A phenylalanine on a strand, just past a proline- and tyrosine-bearing loop, marked the site where the starting nanobody was modelled. The target was a polymerase beta nucleotidyltransferase domain-containing protein from candidate-phyla bacteria, possibly a single domain of it. All structures and binding effects described here were predicted by computation, and none was measured at the bench.

Target sequence: MFSMLDRYIPQIKEVIKDFDPSLRNRYFIFGSSISKERFNDIDIGVIGANASGIRVSDLKEKIEDTTIPYFFDIIDFDSAEKSFTDYVFNNKVLWMN

Starting nanobody: QVQLQESGGGLVQAGGSLRLSCAASGTDFSILLMGWYRQAPGKEREFVAAIKGDGSAKYADSVKGRFTISRDNAKNTVYLQMNSLKPEDTAVYYCAVLAFYLGSSDFQDYWGQGTQVTVSS

Here is the predicted structure of the unmutated complex.
């Protein structure tokens, strides 16, 4: 991957680690053509939030409070529709942990 | 292919103002995350500001309250209004496309050629 985003992956991982220090959840970037705003927002998927009790809105607030030059949507995959999650995982994702 | 052309740089006294422009062509500009970076001599290129298609903006801490990024989607142009300029703002300013697409190079790093801003005391 040779995008501007690659320069910020370490910072995104650091925010996630600070938010979830034990990494109880799985986090991944997906930016396939499933969203009308895929060019503007970075979509981060979270698996395990129901069991861990972590609220995805808290991660959104934390990462948006940084100077990382991207905007983020955090998607709770525990509550997402099966057809959506199947589509996402049939395409490339970038695992954060 | 996206083409970016910066303009509006120059020499200005400390405390002064400049407005940079970045004209974009070659794609639908209204959906792109656009930004400004700057590079002073002997330093790494650093983030200044970014703006989404809907007008939402982010700023580096060093410029908050002094610089404003805006866009005119009808003209495919992004602006950087620079107020209360300081000598440490002296740099070449670059316009960039910051949008990404996993597995696609069409929306990766596009940069303009840069415009020089020099702030004298």
């Amino acid at each position: 991957m040779f995008s501007m985003l690659d320069r910020y992956i370490p910072q995104i991982k650091e925010v996630i680690k600070d938010f979830d220090p034990s990494l109880r959840n799985r986090y991944f970037i997906f930016g396939s053509s499933i969203s009308k705003e895929r060019f503007n927002d970075i979509d981060i998927g979270v698996i395990g939030a129901n069991a861990s009790g972590i609220r995805v809105s808290d991660l959104k607030e934390k990462i948006e409070d940084t100077t990382i030059p991207y905007f983020f949507d955090i998607i709770d995959f525990d509550s997402a529709e099966k057809s959506f999650t199947d589509y996402v995982f049939n395409n490339k994702v970038l695992w954060m942990n | 292919q996206v083409q970016l052309q910066e303009s509006g740089g120059g020499l200005v006294q400390a405390g002064g103002s400049l407005r940079l422009s970045c004209a974009a062509s070659g794609t639908d500009f209204s959906i792109l995350l656009m930004g400004w970076y700057r590079q002073a001599p002997g330093k790494e290129r650093e983030f200044v500001a970014a703006i989404k298609g809907d007008g939402s903006a982010k700023y580096a801490d060093s410029v908050k309250g002094r610089f404003t990024i805006s866009r005119d989607n009808a003209k495919n142009t992004v602006y950087l209004q620079m107020n209360s300029l300081k000598p440490e703002d002296t740099a070449v300013y670059y316009c960039a496309v910051l949008a990404f697409y996993l597995g696609s190079s069409d929306f990766q790093d596009y940069w303009g050629q840069g415009t020089q801003v020099t702030v004298s005391s």

Residues were numbered sequentially along each chain, without an antibody numbering scheme. Every substitution was made in the nanobody, and each round was compared with the reference, the best design up to that point.

In the starting model, the nanobody's L33, K52, S56 and K58 surrounded that phenylalanine, the target's F71. CDR3 reached the target's I29, F30, F39 and N-terminal residues, while the framework's Y37 and W111 lay against the target's M4.

Round 1 tried L33I in CDR1, which was computed to be unfavorable. The leucine had rested against the target's N40, Y70 and F71, and the isoleucine reached the same residues, so the contacts did not explain the loss. Isoleucine branches closer to the backbone and may have fitted that aromatic surface less comfortably. L33 was kept.

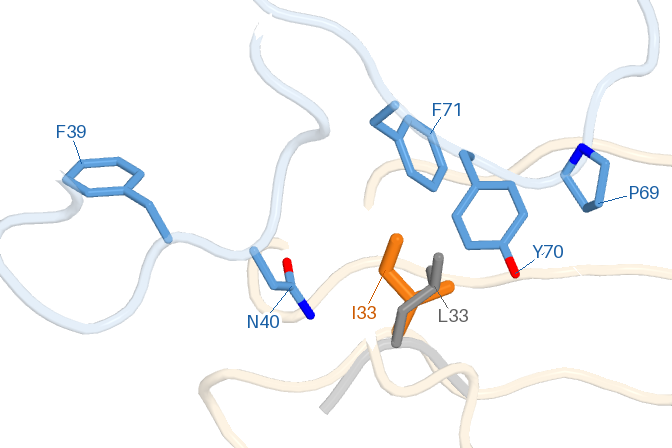
L33I near the target's N40, Y70 and F71, with the old side chain in gray, the new one in orange and target residues in blue. Each close-up shows one of several predicted models, with close polar atoms joined by dashes; only those that persist from model to model count as bonds in the text.

In round 2, K58N in CDR2 was predicted to bind far more weakly. The lysine had formed a salt bridge with the target's E64, hydrogen-bonded to the backbone of I68 and Y70, and lain along F71. The variant could not be placed reliably on the target. Asparagine is short and neutral, and probably could not span the distance to those backbone groups. The reference stood.

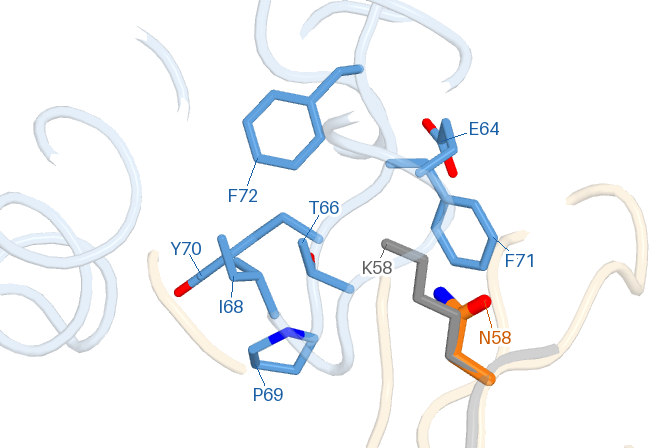
K58N laid onto the earlier design's pose, near the target's E64, I68, Y70 and F71.

Round 3, K58V, gave a large predicted loss, and no dependable binding mode emerged. Valine offered a small hydrophobic surface but no side-chain donor for the backbone of the target's I68 and Y70, and no charge for E64. Hydrophobic character alone apparently could not replace the lysine, which stayed.

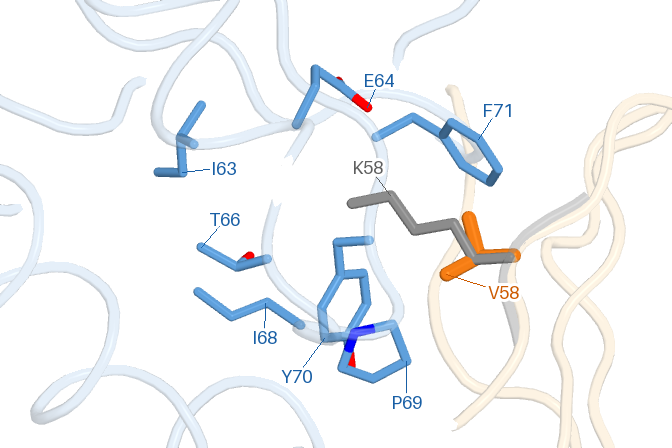
K58V superposed on the earlier design's pose, with the target's E64, I68, Y70 and F71.

Round 4 combined A50R/Y59T in CDR2, and the pair scored far below the reference. A50 had only grazed the target's P69, and Y59 had been similarly marginal at T67. The model found no trustworthy pose for the variant. Arginine may have been too bulky for the space beside P69, or removing the tyrosine may have unsettled CDR2, but the two effects could not be separated. Both substitutions were dropped.

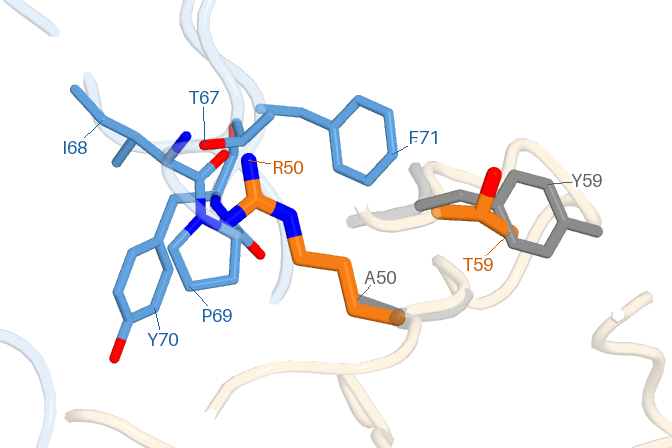
A50R/Y59T laid onto the earlier design's pose, beside the target's T67, P69 and F71.

With D109V in CDR3, round 5 produced a design much less likely to bind, by the model. The aspartate had sat against the target's S3 and M4 and hydrogen-bonded to the M4 backbone. With valine, the pose became uncertain. A carboxylate suits the exposed backbone NH groups at the start of a helix, where M4 lay, and valine could offer them no acceptor. That loss was the likely cause, and D109 was retained.

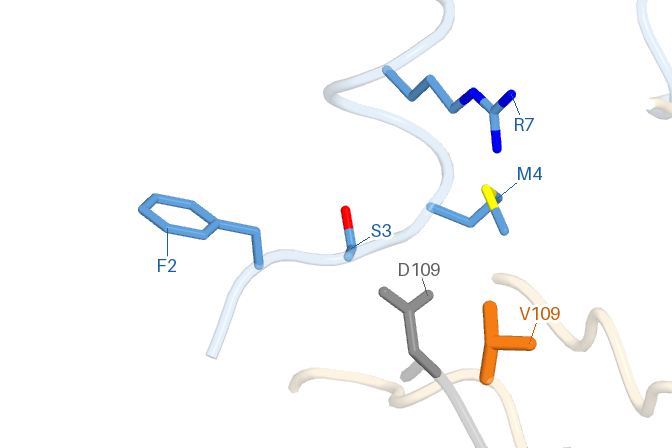
D109V beside the target's F2, S3, M4 and R7.

Round 6 introduced F100H in CDR3, and it was computed to be favorable. The phenylalanine had nestled among the target's L5, I29 and I42, whereas the histidine merely brushed F39, and the whole pose shifted. The nanobody's A99 now met the target's Y70, its Y101 met G31, and its S105 hydrogen-bonded to the backbone of K92. In exchange, the nanobody's Y37 lost its hydrogen bond to Y8, and its L98 no longer leaned on M4 or Y70.

Since the histidine itself did so little, the gain probably came from the rearranged interface. F100H was carried forward as the new reference.

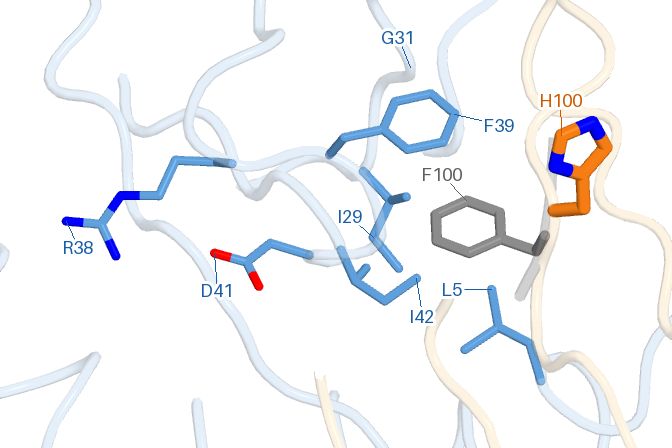
F100H with the target's L5, I29, F39 and I42.

S105G, also in CDR3, brought a predicted gain in round 7. The serine had hydrogen-bonded to the backbone of the target's K92 and touched V93, while the glycine kept only a faint contact with K92. Elsewhere, the nanobody's Q108 gained a hydrogen bond to the backbone of the target's F2. Glycine permits backbone angles that other residues resist, so it may have let CDR3 settle against the target's N-terminus. The reference now carried F100H/S105G.

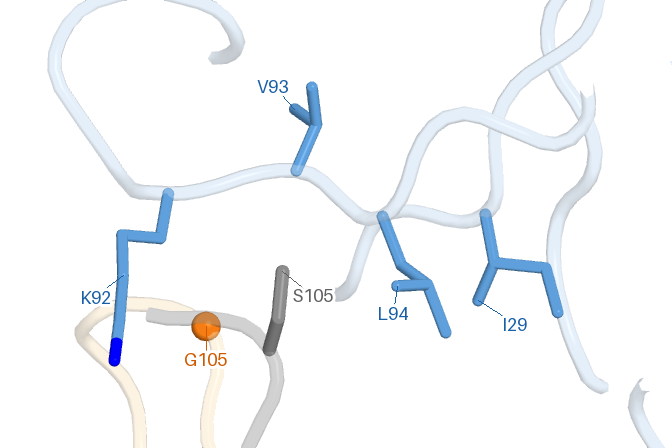
S105G near the target's K92, V93 and L94.

Round 8 tested K58Y, which was predicted to bind much more weakly. In this reference the lysine no longer showed its salt bridge with the target's E64, but it still bonded to the backbone of I68 and Y70 and lay against F71. The tyrosine variant yielded no reliable complex. A rigid ring with a neutral hydroxyl presumably could not imitate a flexible chain delivering a charged donor to backbone carbonyls. K58 remained.

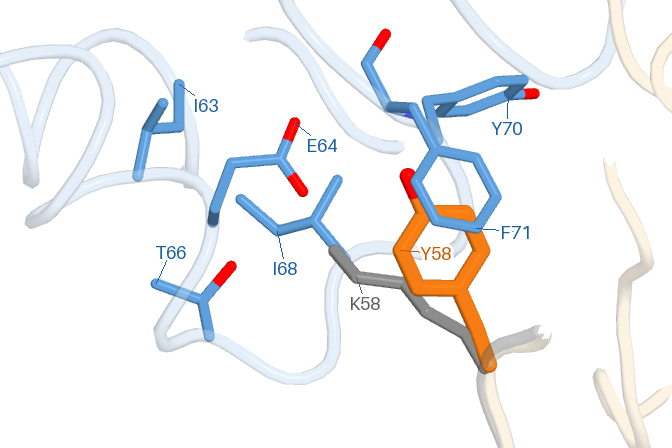
K58Y laid onto the earlier design's pose, among the target's E64, I68, Y70 and F71.

In round 9, A50T in CDR2 scored below the reference. Where alanine had hardly reached the target's P69, threonine pressed against it and hydrogen-bonded to its backbone. The framework's R45 also gained a backbone hydrogen bond to the target's R7. However, the nanobody's Y101 lost contact with the target's S32, and its Q108 lost the bond to F2. A snugger fit at P69 seemed to have come at the expense of CDR3, and the substitution was not kept.

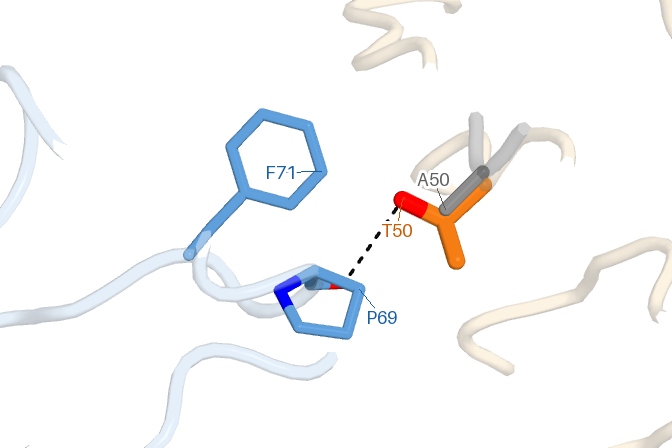
A50T beside the target's P69 and F71.

Round 10 paired S56R/H100F, in CDR2 and CDR3, and the result was predicted to bind more tightly. The arginine lay against the target's F71, as the serine had. Its long chain and flat, charged tip could in principle cover an aromatic ring better, but the contacts gave no clear explanation for the gain, and neither substitution could be credited alone.

At position 100, neither the outgoing histidine nor the restored phenylalanine held a steady contact, so the phenylalanine had not returned to its original hydrophobic patch. Both substitutions were kept, leaving the reference as the starting sequence with S56R/S105G.

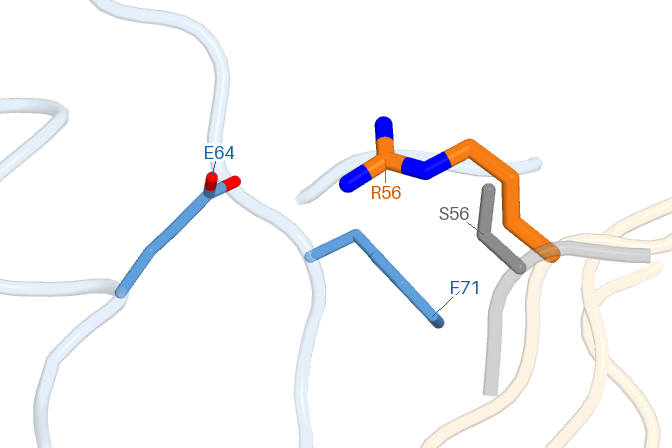
S56R with the target's E64 and F71.

Round 11 applied A50T to this new reference, and it scored about level. Threonine again turned a glancing contact with the target's P69 into a closer one with a backbone hydrogen bond, this time with no losses elsewhere. The extra bond brought no predicted advantage in either background, perhaps because it only repaid the cost of removing water from the hydroxyl. A50 stayed.

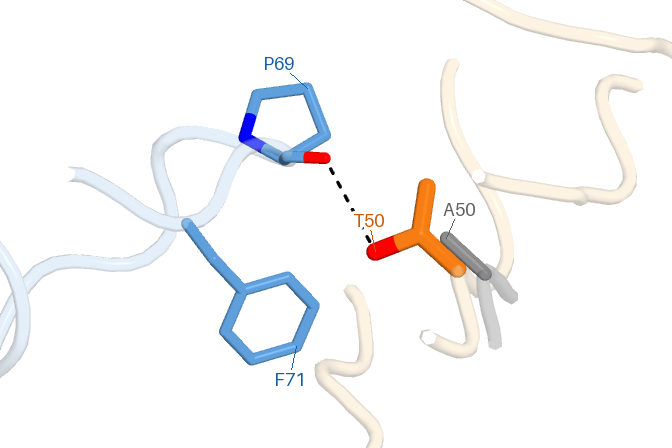
A50T in the S56R/S105G background, next to the target's P69 and F71.

L33I returned in round 12 and was computed to be strongly unfavorable. The leucine had rested on the target's Y70 and F71, while the isoleucine kept F71 and traded Y70 for N40. The nanobody's G53 lost its backbone hydrogen bond to N40, its R56 came away from F71, and its Y101 left S32. The altered branching seemed to disturb contacts in both of the other CDRs, and leucine was retained.

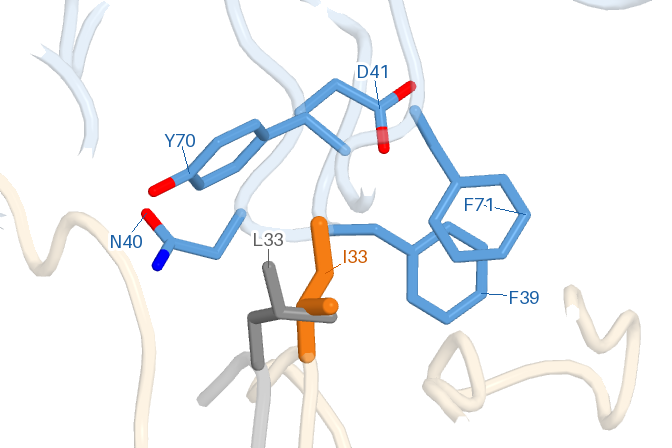
L33I in the S56R/S105G background, with the target's N40, Y70 and F71.

Round 13 made L33Y/Y101F, in CDR1 and CDR3, for a large predicted loss. The new tyrosine reached beyond the target's Y70 and F71 to F39, N40 and P69, and hydrogen-bonded to the P69 backbone. The phenylalanine at 101 kept the target's G31 but lost S32, and the bond from the nanobody's G53 to N40 disappeared.

That bond had also gone with L33I in round 12, which suggested that reshaping position 33 could dislodge CDR2. The missing hydroxyl at 101 might have contributed too, and neither substitution was carried forward.

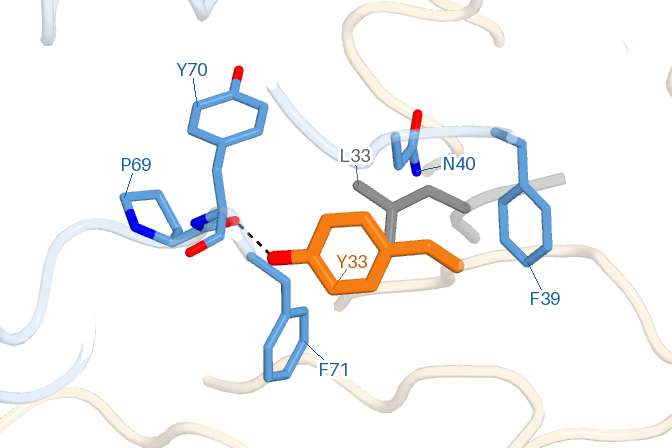
L33Y among the target's F39, N40, P69, Y70 and F71.

In round 14, Y101R left predicted binding essentially unchanged. The tyrosine had lain over the target's G31 and S32. The arginine instead ran alongside F39, hydrogen-bonded to the D41 backbone and formed a salt bridge with D43. The nanobody's D106 also met the target's K92, and its F107 met G31. A positive charge suited this acidic patch, but the new interactions apparently only made up for those given away. Y101 was kept.

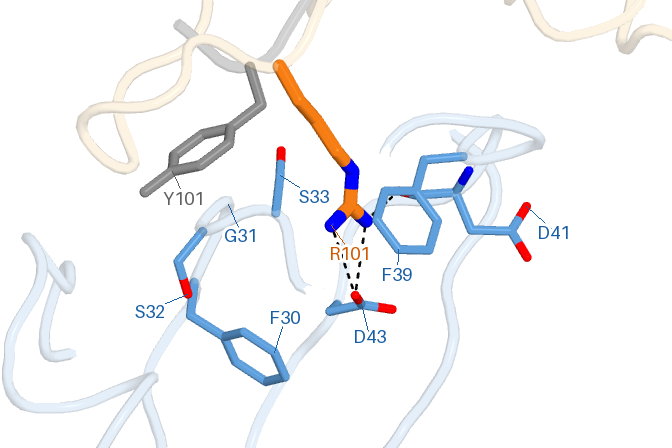
Y101R near the target's G31, S32, F39, D41 and D43.

R56Q, in round 15, was about as likely to bind as the reference, by the model. Glutamine lay against the target's F71 just as arginine had. A positive charge therefore seemed unnecessary here, and a fairly long polar side chain served equally well. The reference kept R56.

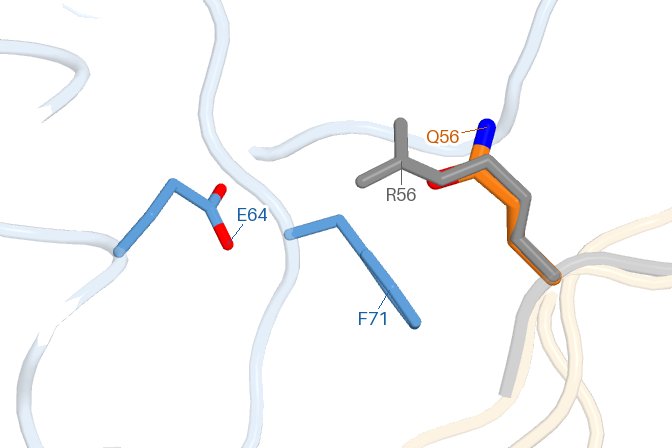
R56Q with the target's E64 and F71.

Round 16 tried K58R, which was computed to be neutral. The lysine had bonded to the backbone of the target's I68 and Y70 and touched P69, Y70 and F71. Arginine preserved those bonds, added others to the backbone of E64 and T66, and still lay against P69 and F71. It gave up the packing with Y70, and the nanobody's Y101 lost the target's S32.

Unlike asparagine, valine and tyrosine, arginine shared lysine's long, flexible chain and positive tip, which probably explained why it was tolerated. With no predicted gain, K58 stayed.

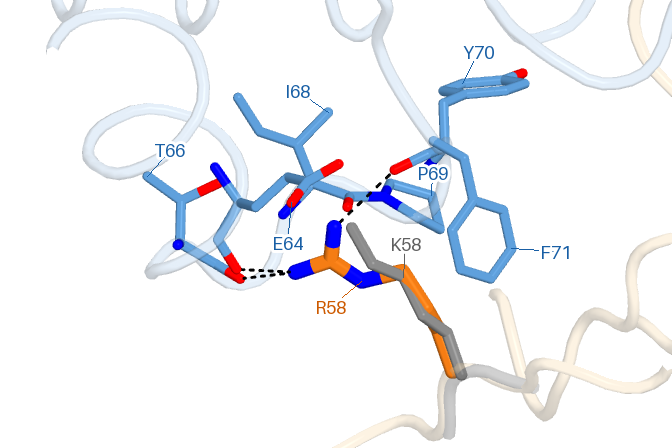
K58R among the target's E64, T66, I68, P69, Y70 and F71.

The best design overall was the round 10 reference, which differed from the start only by S56R/S105G. It scored far above the starting nanobody, and its interface was predicted with confidence.

Final nanobody: QVQLQESGGGLVQAGGSLRLSCAASGTDFSILLMGWYRQAPGKEREFVAAIKGDGRAKYADSVKGRFTISRDNAKNTVYLQMNSLKPEDTAVYYCAVLAFYLGSGDFQDYWGQGTQVTVSS

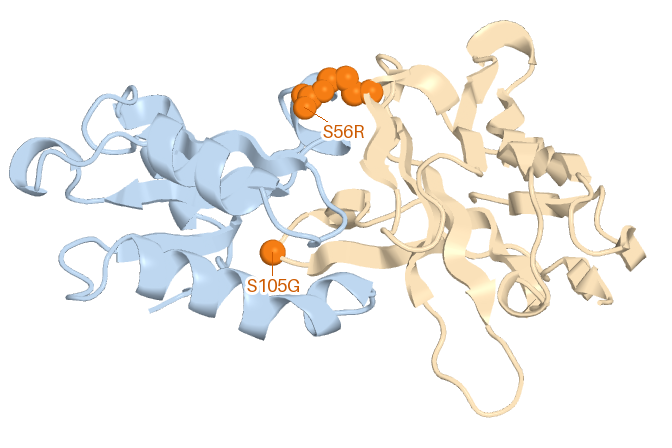
The whole final complex, with the target in pale blue, the nanobody in pale orange and the side chains that differ from the start as orange spheres.

Taken together, the predictions favored a binder that held both the target's I68–F71 stretch and its N-terminus. At the first, they favored lysine or arginine at binder position 58 to meet the backbone carbonyls, and leucine at 33 against the target's Y70 and F71. Arginine and glutamine did equally well at 56, and alanine sufficed at 50. Nearby, the binder's K52 paired with the target's D41 and its G53 bonded to N40, although neither was varied.

At the N-terminus, the model favored aspartate at binder position 109 for the target's S3 and M4, supported by the binder's F107, Q108 and W111, with glycine at 105 in the loop leading to them. Position 101 accepted tyrosine or arginine, and position 100 needed no steady contact. The predictions argued against short or aromatic neutral residues at 58, isoleucine at 33, valine at 109, and the pairs A50R/Y59T and L33Y/Y101F. Added hydrogen bonds and salt bridges did not by themselves improve predicted binding, particularly when they displaced contacts elsewhere.